# Designing a minibinder against a Centruroides RPA 14 kDa subunit-like protein

The target is the replication protein A 14 kDa subunit-like protein from Centruroides.

Target sequence: MDGYSNQTTKYRINGTLLPQYQGKNVCLLGYVIQRDPNGMSFKLKASDNQIVVIQMKEPIQDSLEGLVEVQGTVTPRNSVLCDHYIEFPTDMASNFDANLYNEAVQLMARYPNYYITF

Starting binder: RRRRRRFVFGFGGGFRVFDLAVIVVVALLARAAASPSGREELREMLERLKAFYREVDESDELDEEEKEEIKSFLERVIRRLEKVL

Folding the sequences together gives this model.
Amino acid sequence: MDGYSNQTTKYRINGTLLPQYQGKNVCLLGYVIQRDPNGMSFKLKASDNQIVVIQMKEPIQDSLEGLVEVQGTVTPRNSVLCDHYIEFPTDMASNFDANLYNEAVQLMARYPNYYITF
Amino acid sequence: RRRRRRFVFGFGGGFRVFDLAVIVVVALLARAAASPSGREELREMLERLKAFYREVDESDELDEEEKEEIKSFLERVIRRLEKVL
């Protein structure tokens, strides 16, 4: 994370980490498991199987399902206020290794000073 | 505002930090959709993972238990990526 000198830091987290990141910008990857009919929120199952409420700034206008990465801010209620999201194609979603991804998230939290430049 | 992105072609352009392990996990997800240029990006990521493994192994700041934790994870990621390339 130390390489982001000029930008707002976005922390890649799982559901368990949410309370530690209230007010911060995060990236949360998971599966969509429920959408509110009004399109203003949905539930995401994070890589550690925690259910996280995603709150939208604008109603979702299309179908939303499968593997999704949400970028937004953690609220005081431990939901994420969505700035934007990225949907992954179904073939990518079917091969996703949630356990390996979750291990990566935990290592990044434990070793924040180690990074790889691309 | 909703954004949609095909992940395969974005691996090398948008990530700068310790997201490498996450990128490789997602790259494994994209293998079926890989193109010749996508495969070359995955090979570059593999080489960077191996370099990072060596950097961890040679670190003066990590004890042996910490090195093993990170290296064990990197070994699993490297093996999975090599299997698809």
């Amino acid at each position: 994370m130390d390489g982001y000198s000029n930008q707002t830091t976005k922390y890649r987290i799982n559901g368990t980490l949410l309370p530690q990141y209230q007010g911060k910008n995060v990236c949360l990857l998971g599966y969509v498991i429920q959408r509110d009919p009004n399109g203003m929120s949905f539930k995401l199952k994070a890589s550690d199987n925690q259910i996280v409420v995603i709150q939208m700034k604008e109603p979702i206008q299309d179908s939303l399902e499968g593997l999704v990465e949400v970028q937004g801010t953690v609220t005081p209620r431990n939901s994420v206020l969505c700035d934007h999201y990225i949907e992954f194609p179904t073939d990518m979603a079917s091969n996703f290794d949630a356990n390996l991804y979750n291990e990566a998230v935990q290592l990044m939290a434990r070793y924040p000073n180690y990074y790889i430049t691309f | 505002r909703r954004r949609r992105r095909r992940f395969v072609f974005g691996f090398g352009g948008g990530f700068r930090v310790f997201d490498l392990a996450v990128i490789v996990v997602v790259a494994l997800l994209a293998r079926a959709a890989a193109s010749p240029s996508g495969r070359e990006e995955l090979r570059e990521m593999l080489e960077r993972l191996k370099a990072f493994y060596r950097e961890v192994d040679e670190s003066d700041e990590l004890d042996e238990e910490e090195k093993e934790e990170i290296k064990s994870f990197l070994e699993r990621v490297i093996r999975r990526l090599e299997k698809v390339l």

Every structure and binding effect here is a computed prediction, and none has been measured.

## 1. R1A, V8A, F73K

How does a binder carrying these substitutions fare against the starting design, our first baseline?

Result: Likely far worse, with no reliable pose. Binder Arg1 and Val8 contribute little, but Phe73, on helix 3, rests against target Leu100, Glu103, Ala104 and Leu107. A charge on that largely hydrophobic patch is the main suspect, though it is not tested alone.

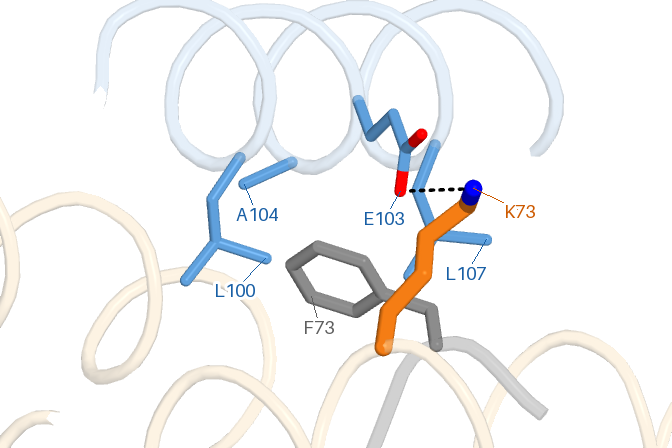
F73K beside target Leu100, Glu103, Ala104 and Leu107, with the old side chain gray, the new one orange and target residues blue. Each close-up shows one of several predicted models, with close polar atoms joined by dashes; some don't hold up in repeat predictions, and the text doesn't count them.

## 2. V25P, F52L, F73R

Would these substitutions hurt binding?

Result: Yes, they are predicted to hurt badly, and the pose is uncertain. Position 73 again turns charged, while Phe52, which contacts target Tyr114 and Ile116, loses its ring. Proline could also kink helix 1 where Val25 meets target Leu100, so blame cannot be assigned.

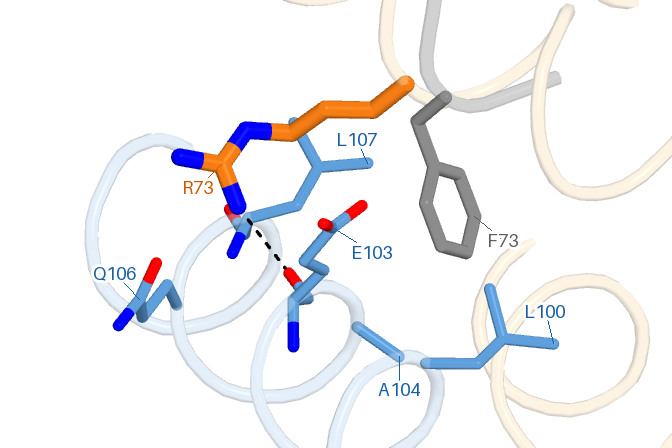
F73R near target Leu100, Glu103, Ala104 and Leu107.

## 3. R1E, R2M, R5H

Should we worry about these changes to the binder's N-terminal loop?

Result: No, predicted binding stays about the same. The pose shifts and Glu1 loses a faint contact with target Glu58. Met2 brushes target Lys57 and Glu58, while His5, like the arginine before it, grazes target Ile86 and Glu87. Such glancing contacts probably matter little.

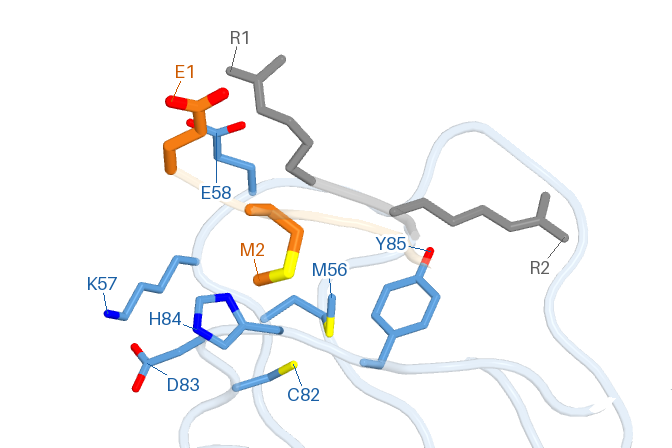
R2M and R1E near target Lys57 and Glu58, with the old binder laid onto the new pose.

## 4. R2F, F7M, R16I

Where does this mutant stand relative to the baseline?

Result: Roughly level in predicted binding. Phe2 finds no partner, and Met7 gives up Phe7's contacts with target Phe88 and Met92. Ile16, on the binder's strand, settles against target Thr117. As the pose shifts, Leu20 leaves target Phe118 and Val25 leaves target Leu100. Gains and losses may cancel.

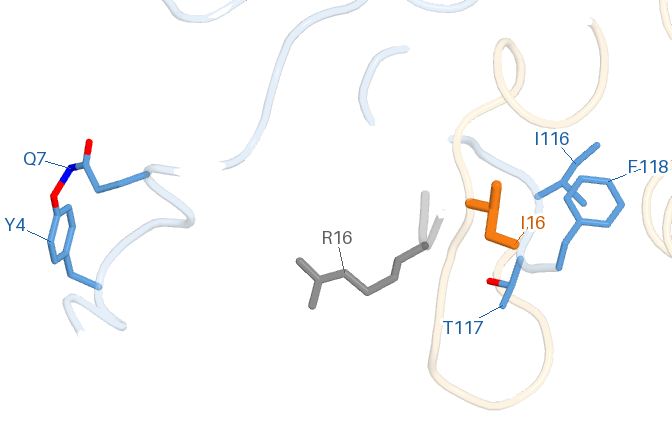
R16I near target Ile116, Thr117 and Phe118.

## 5. L29I

How would the binder fare with this helix 1 substitution?

Result: Likely on par with the baseline. Leu29 has no lasting target contact, and isoleucine reaches target Met92. The added hydrophobic contact apparently counts for little.

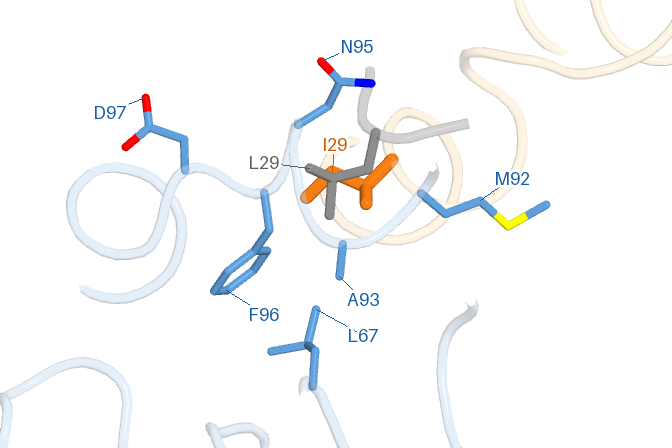
L29I near target Met92, Asn95 and Phe96.

## 6. D19Y

Would D19Y weaken the binder's hold?

Result: Yes, it is predicted to, and no dependable pose emerges. Asp19, on helix 1, lies against target Arg12 and forms a salt bridge with it. Tyrosine removes the charge and adds a bulky ring that may not fit here.

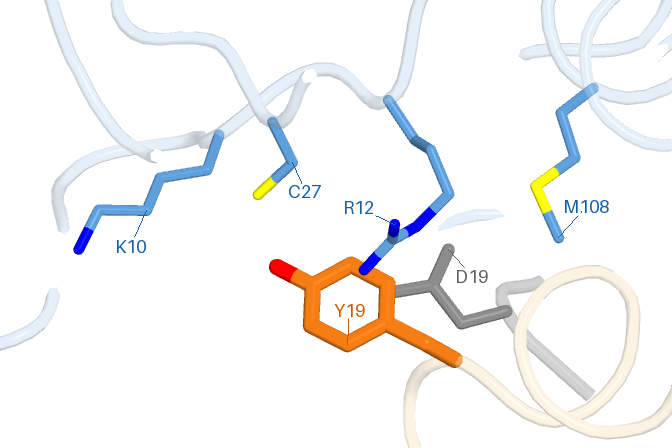
D19Y near target Arg12 and Met108.

## 7. F52D

Is this helix 2 substitution cause for concern?

Result: No, it seems to leave predicted binding alone. Aspartate abandons Phe52's contacts with target Tyr114 and Ile116, and binder Met45 loses target Phe118. These contacts appear dispensable in the starting design.

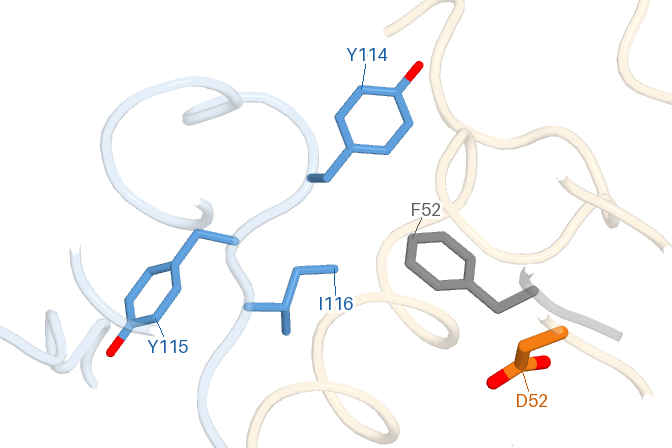
F52D near target Tyr114, Tyr115 and Ile116.

## 8. R2W

Where does R2W place the binder?

Result: About level with the baseline, by prediction. Neither arginine nor tryptophan holds a contact from this loop position. The pose shifts and binder Asp19 parts from target Arg12, suggesting that their salt bridge is not essential.

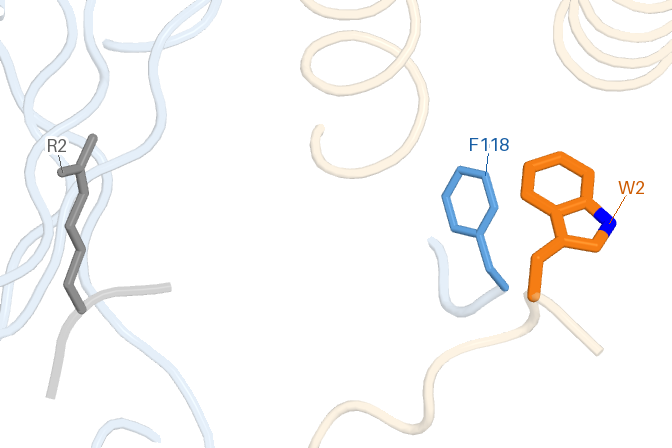
R2W and target Phe118, with the old binder laid onto the new pose.

## 9. D19E

How would glutamate at position 19 compare with aspartate?

Result: Likely better, and this mutant becomes the baseline. Glu19 trades the salt bridge with target Arg12 for packing against target Met108. The pose shifts, separating binder Met45 from target Phe118 and binder Phe52 from target Tyr114. The extra methylene may seat helix 1 better, without tyrosine's bulk.

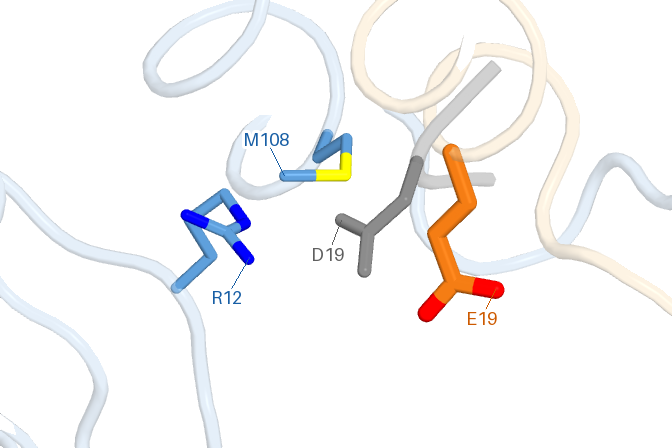
D19E with target Arg12 and Met108.

## 10. F9L, F15Y, E61R

Would these substitutions hurt binding?

Result: No, likely no real effect. Loop residues 9 and 61 lose only faint contacts, with target Thr117 and Tyr114 respectively. Tyr15 keeps a ring against target Phe118, although the backbone hydrogen bond from Phe15 to target Ile116 disappears.

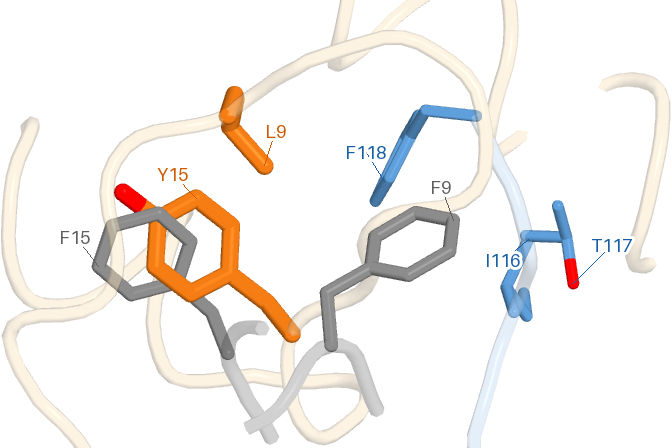
F15Y and F9L near target Ile116, Thr117 and Phe118.

## 11. F7H, V22A, V25I

Should we worry about changing these hydrophobic residues?

Result: No, predicted binding improves greatly, making this the new baseline. On helix 1, Ala22 keeps target Tyr101 but relinquishes Arg12, Ala104 and Met108. Ile25 extends beyond target Leu100 to Phe96 and Tyr101, while His7 loses a slight touch on target Thr117.

Elsewhere, binder Val26 gains target Phe88, Glu44 gains target Phe118, and Arg48 gains target Ile116. Shrinking one side chain and enlarging the one a turn away may fit the helix more snugly, but no substitution earns individual credit.

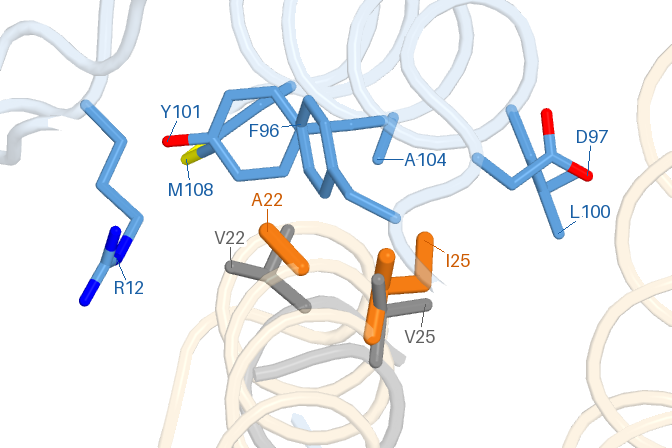
V22A and V25I among target Phe96, Leu100, Tyr101 and Ala104.

## 12. F11Y, F18L, F52W

Where do these substitutions leave the binder?

Result: Far behind the baseline in predicted binding. Tyr11 loses Phe11's contact with target Tyr4, and Trp52 moves from target Tyr114 to Ile116. Leu18 retains Phe18's partners, target Leu107, Met108 and Tyr111, with a smaller side chain.

The pose shifts, breaking binder Val17's backbone hydrogen bond to target Tyr114. Binder Leu20 also leaves target Phe118, and Arg31 leaves target Met92. The lost backbone pairing may matter, but its cause is unresolved.

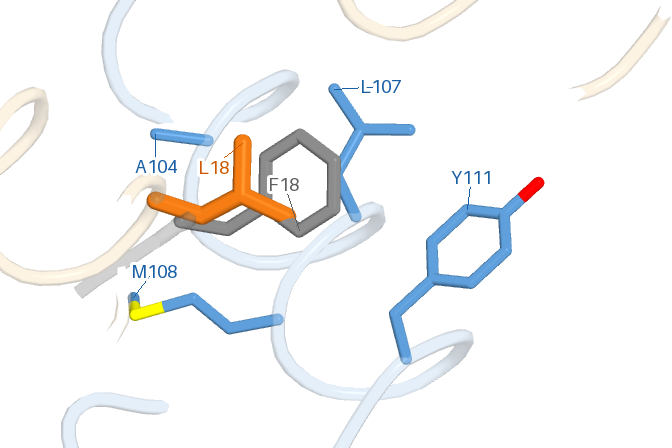
F18L beside target Leu107, Met108 and Tyr111.

## 13. F9M, L20A, L29R

How would a binder with these changes fare?

Result: Likely better, so it takes over as the baseline. Position 9 stays out of contact. Ala20 only grazes target Ile116, whereas leucine rested on it and on Phe118. Arg29 exchanges target Leu67, Phe88 and Phe96 for polar Asn95, and binder Arg31 loses target Met92. With so much packing surrendered, the contacts do not explain the gain.

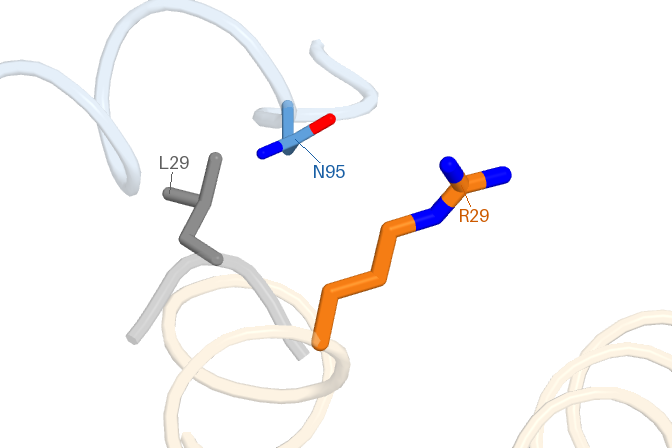
L29R and target Asn95, with the old binder laid onto the new pose.

## 14. R4F, F15Y, A32S

Would these substitutions loosen the interface?

Result: No, little change is predicted. Phe4 picks up target Phe118, and Ser32, like alanine, stays clear of the target. Tyr15 preserves both the packing on target Phe118 and the backbone hydrogen bond to target Ile116, so either aromatic seems acceptable.

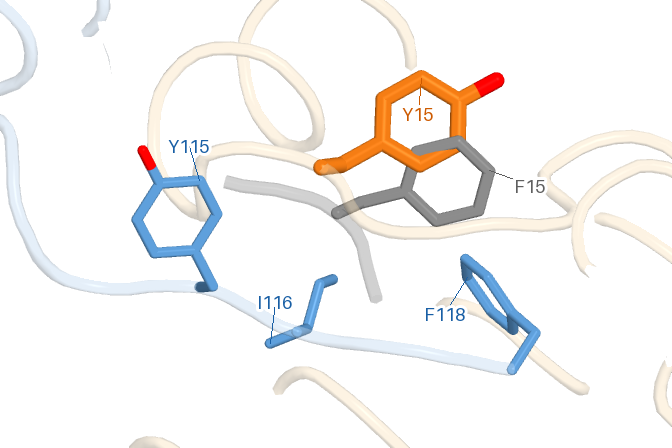
F15Y near target Tyr115, Ile116 and Phe118.

## 15. G13H, E19Y, R29T

Might these substitutions wreck binding?

Result: Yes, binding is predicted to worsen sharply, leaving no trustworthy pose. In this baseline, Glu19 both pairs with target Arg12 and lies against target Met108. Tyr19 is a plausible culprit, given mutant 6. However, histidine could crowd Gly13's spot beside target Ile116 to Phe118, and threonine replaces the arginine that reaches target Asn95.

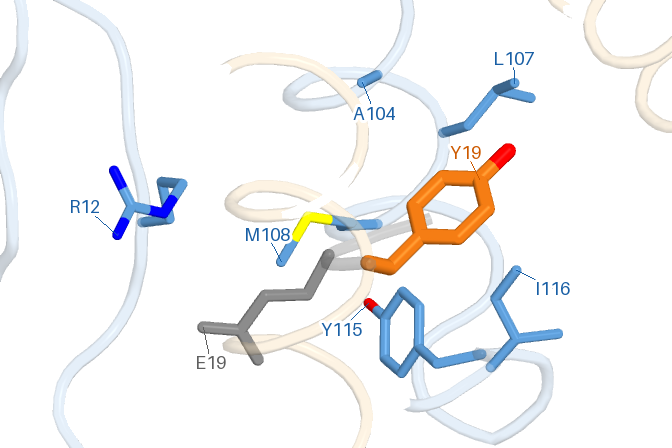
E19Y near target Arg12, Leu107 and Met108.

## 16. E19D, A22G, R76I

Where does this mutant stand?

Result: Far behind the baseline, by prediction. Asp19 keeps the salt bridge with target Arg12 but loses Met108. Gly22 loses target Tyr101 and may loosen helix 1. Ile76 retains target Leu100 but cannot pair with target Glu103.

The pose shifts: binder Phe15 and Val17 lose their backbone hydrogen bonds, and Arg16 leaves target Tyr115. Binder Phe18 now bonds to target Ile116's backbone, while Ala21 reaches target Tyr101 and Ile23 reaches target Phe118. This slipped pairing may be costly, though no substitution is isolated.

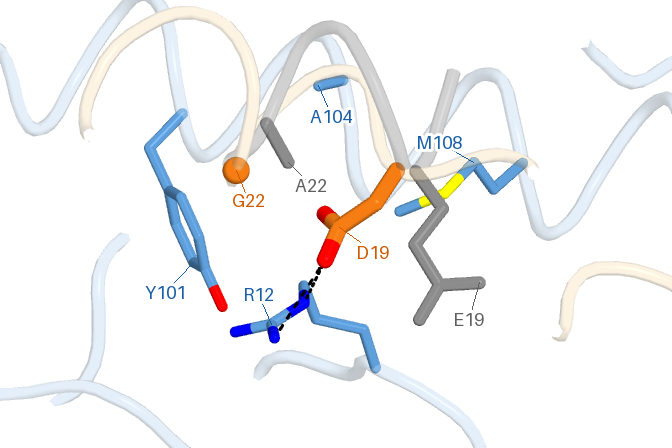
E19D and A22G near target Arg12, Tyr101, Ala104 and Met108.

## What this target wants

The best design is mutant 13, which carries F7H, F9M, D19E, L20A, V22A, V25I and L29R. It is predicted to bind far better than the start, with a confidently modelled interface.

Final binder: RRRRRRHVMGFGGGFRVFEAAAIVIVALRARAAASPSGREELREMLERLKAFYREVDESDELDEEEKEEIKSFLERVIRRLEKVL

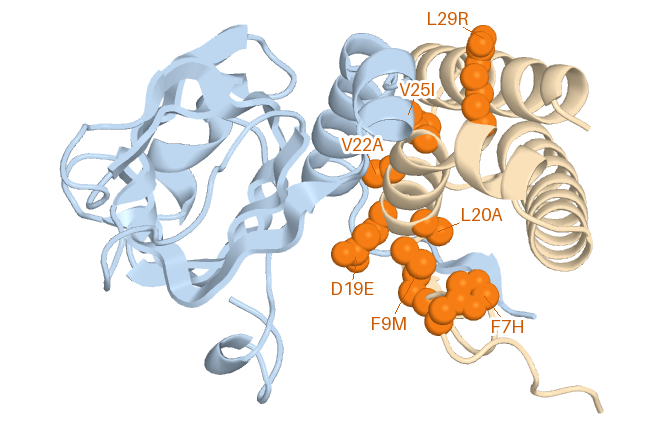
The final complex, with the target pale blue, the binder pale orange and side chains that differ from the start as orange spheres.

The predictions favor hydrophobic coverage of the target's helix from Leu100 to Met108 and its surroundings. Binder Phe18 and Phe73 supply rings, small Ala22 and larger Ile25 meet target Tyr101, and Val26 reaches target Phe88 and Phe96.

They also favor backbone pairing of binder Phe15 and Val17 with target Ile116 and Tyr114, with an aromatic at position 15 against target Phe118. Around this core, binder Glu19, Glu69, Arg76 and Arg80 complement target Arg12, Arg110, Glu103 and Asp97, respectively. Glutamate at 19 is the only improvement isolated by a single substitution.

The binder's first few residues tolerate change without predicted gain. Avoid tyrosine at 19 and, on evidence from combined substitutions only, a positive charge at 73, proline at 25, glycine at 22 and changes that disturb the backbone pairing.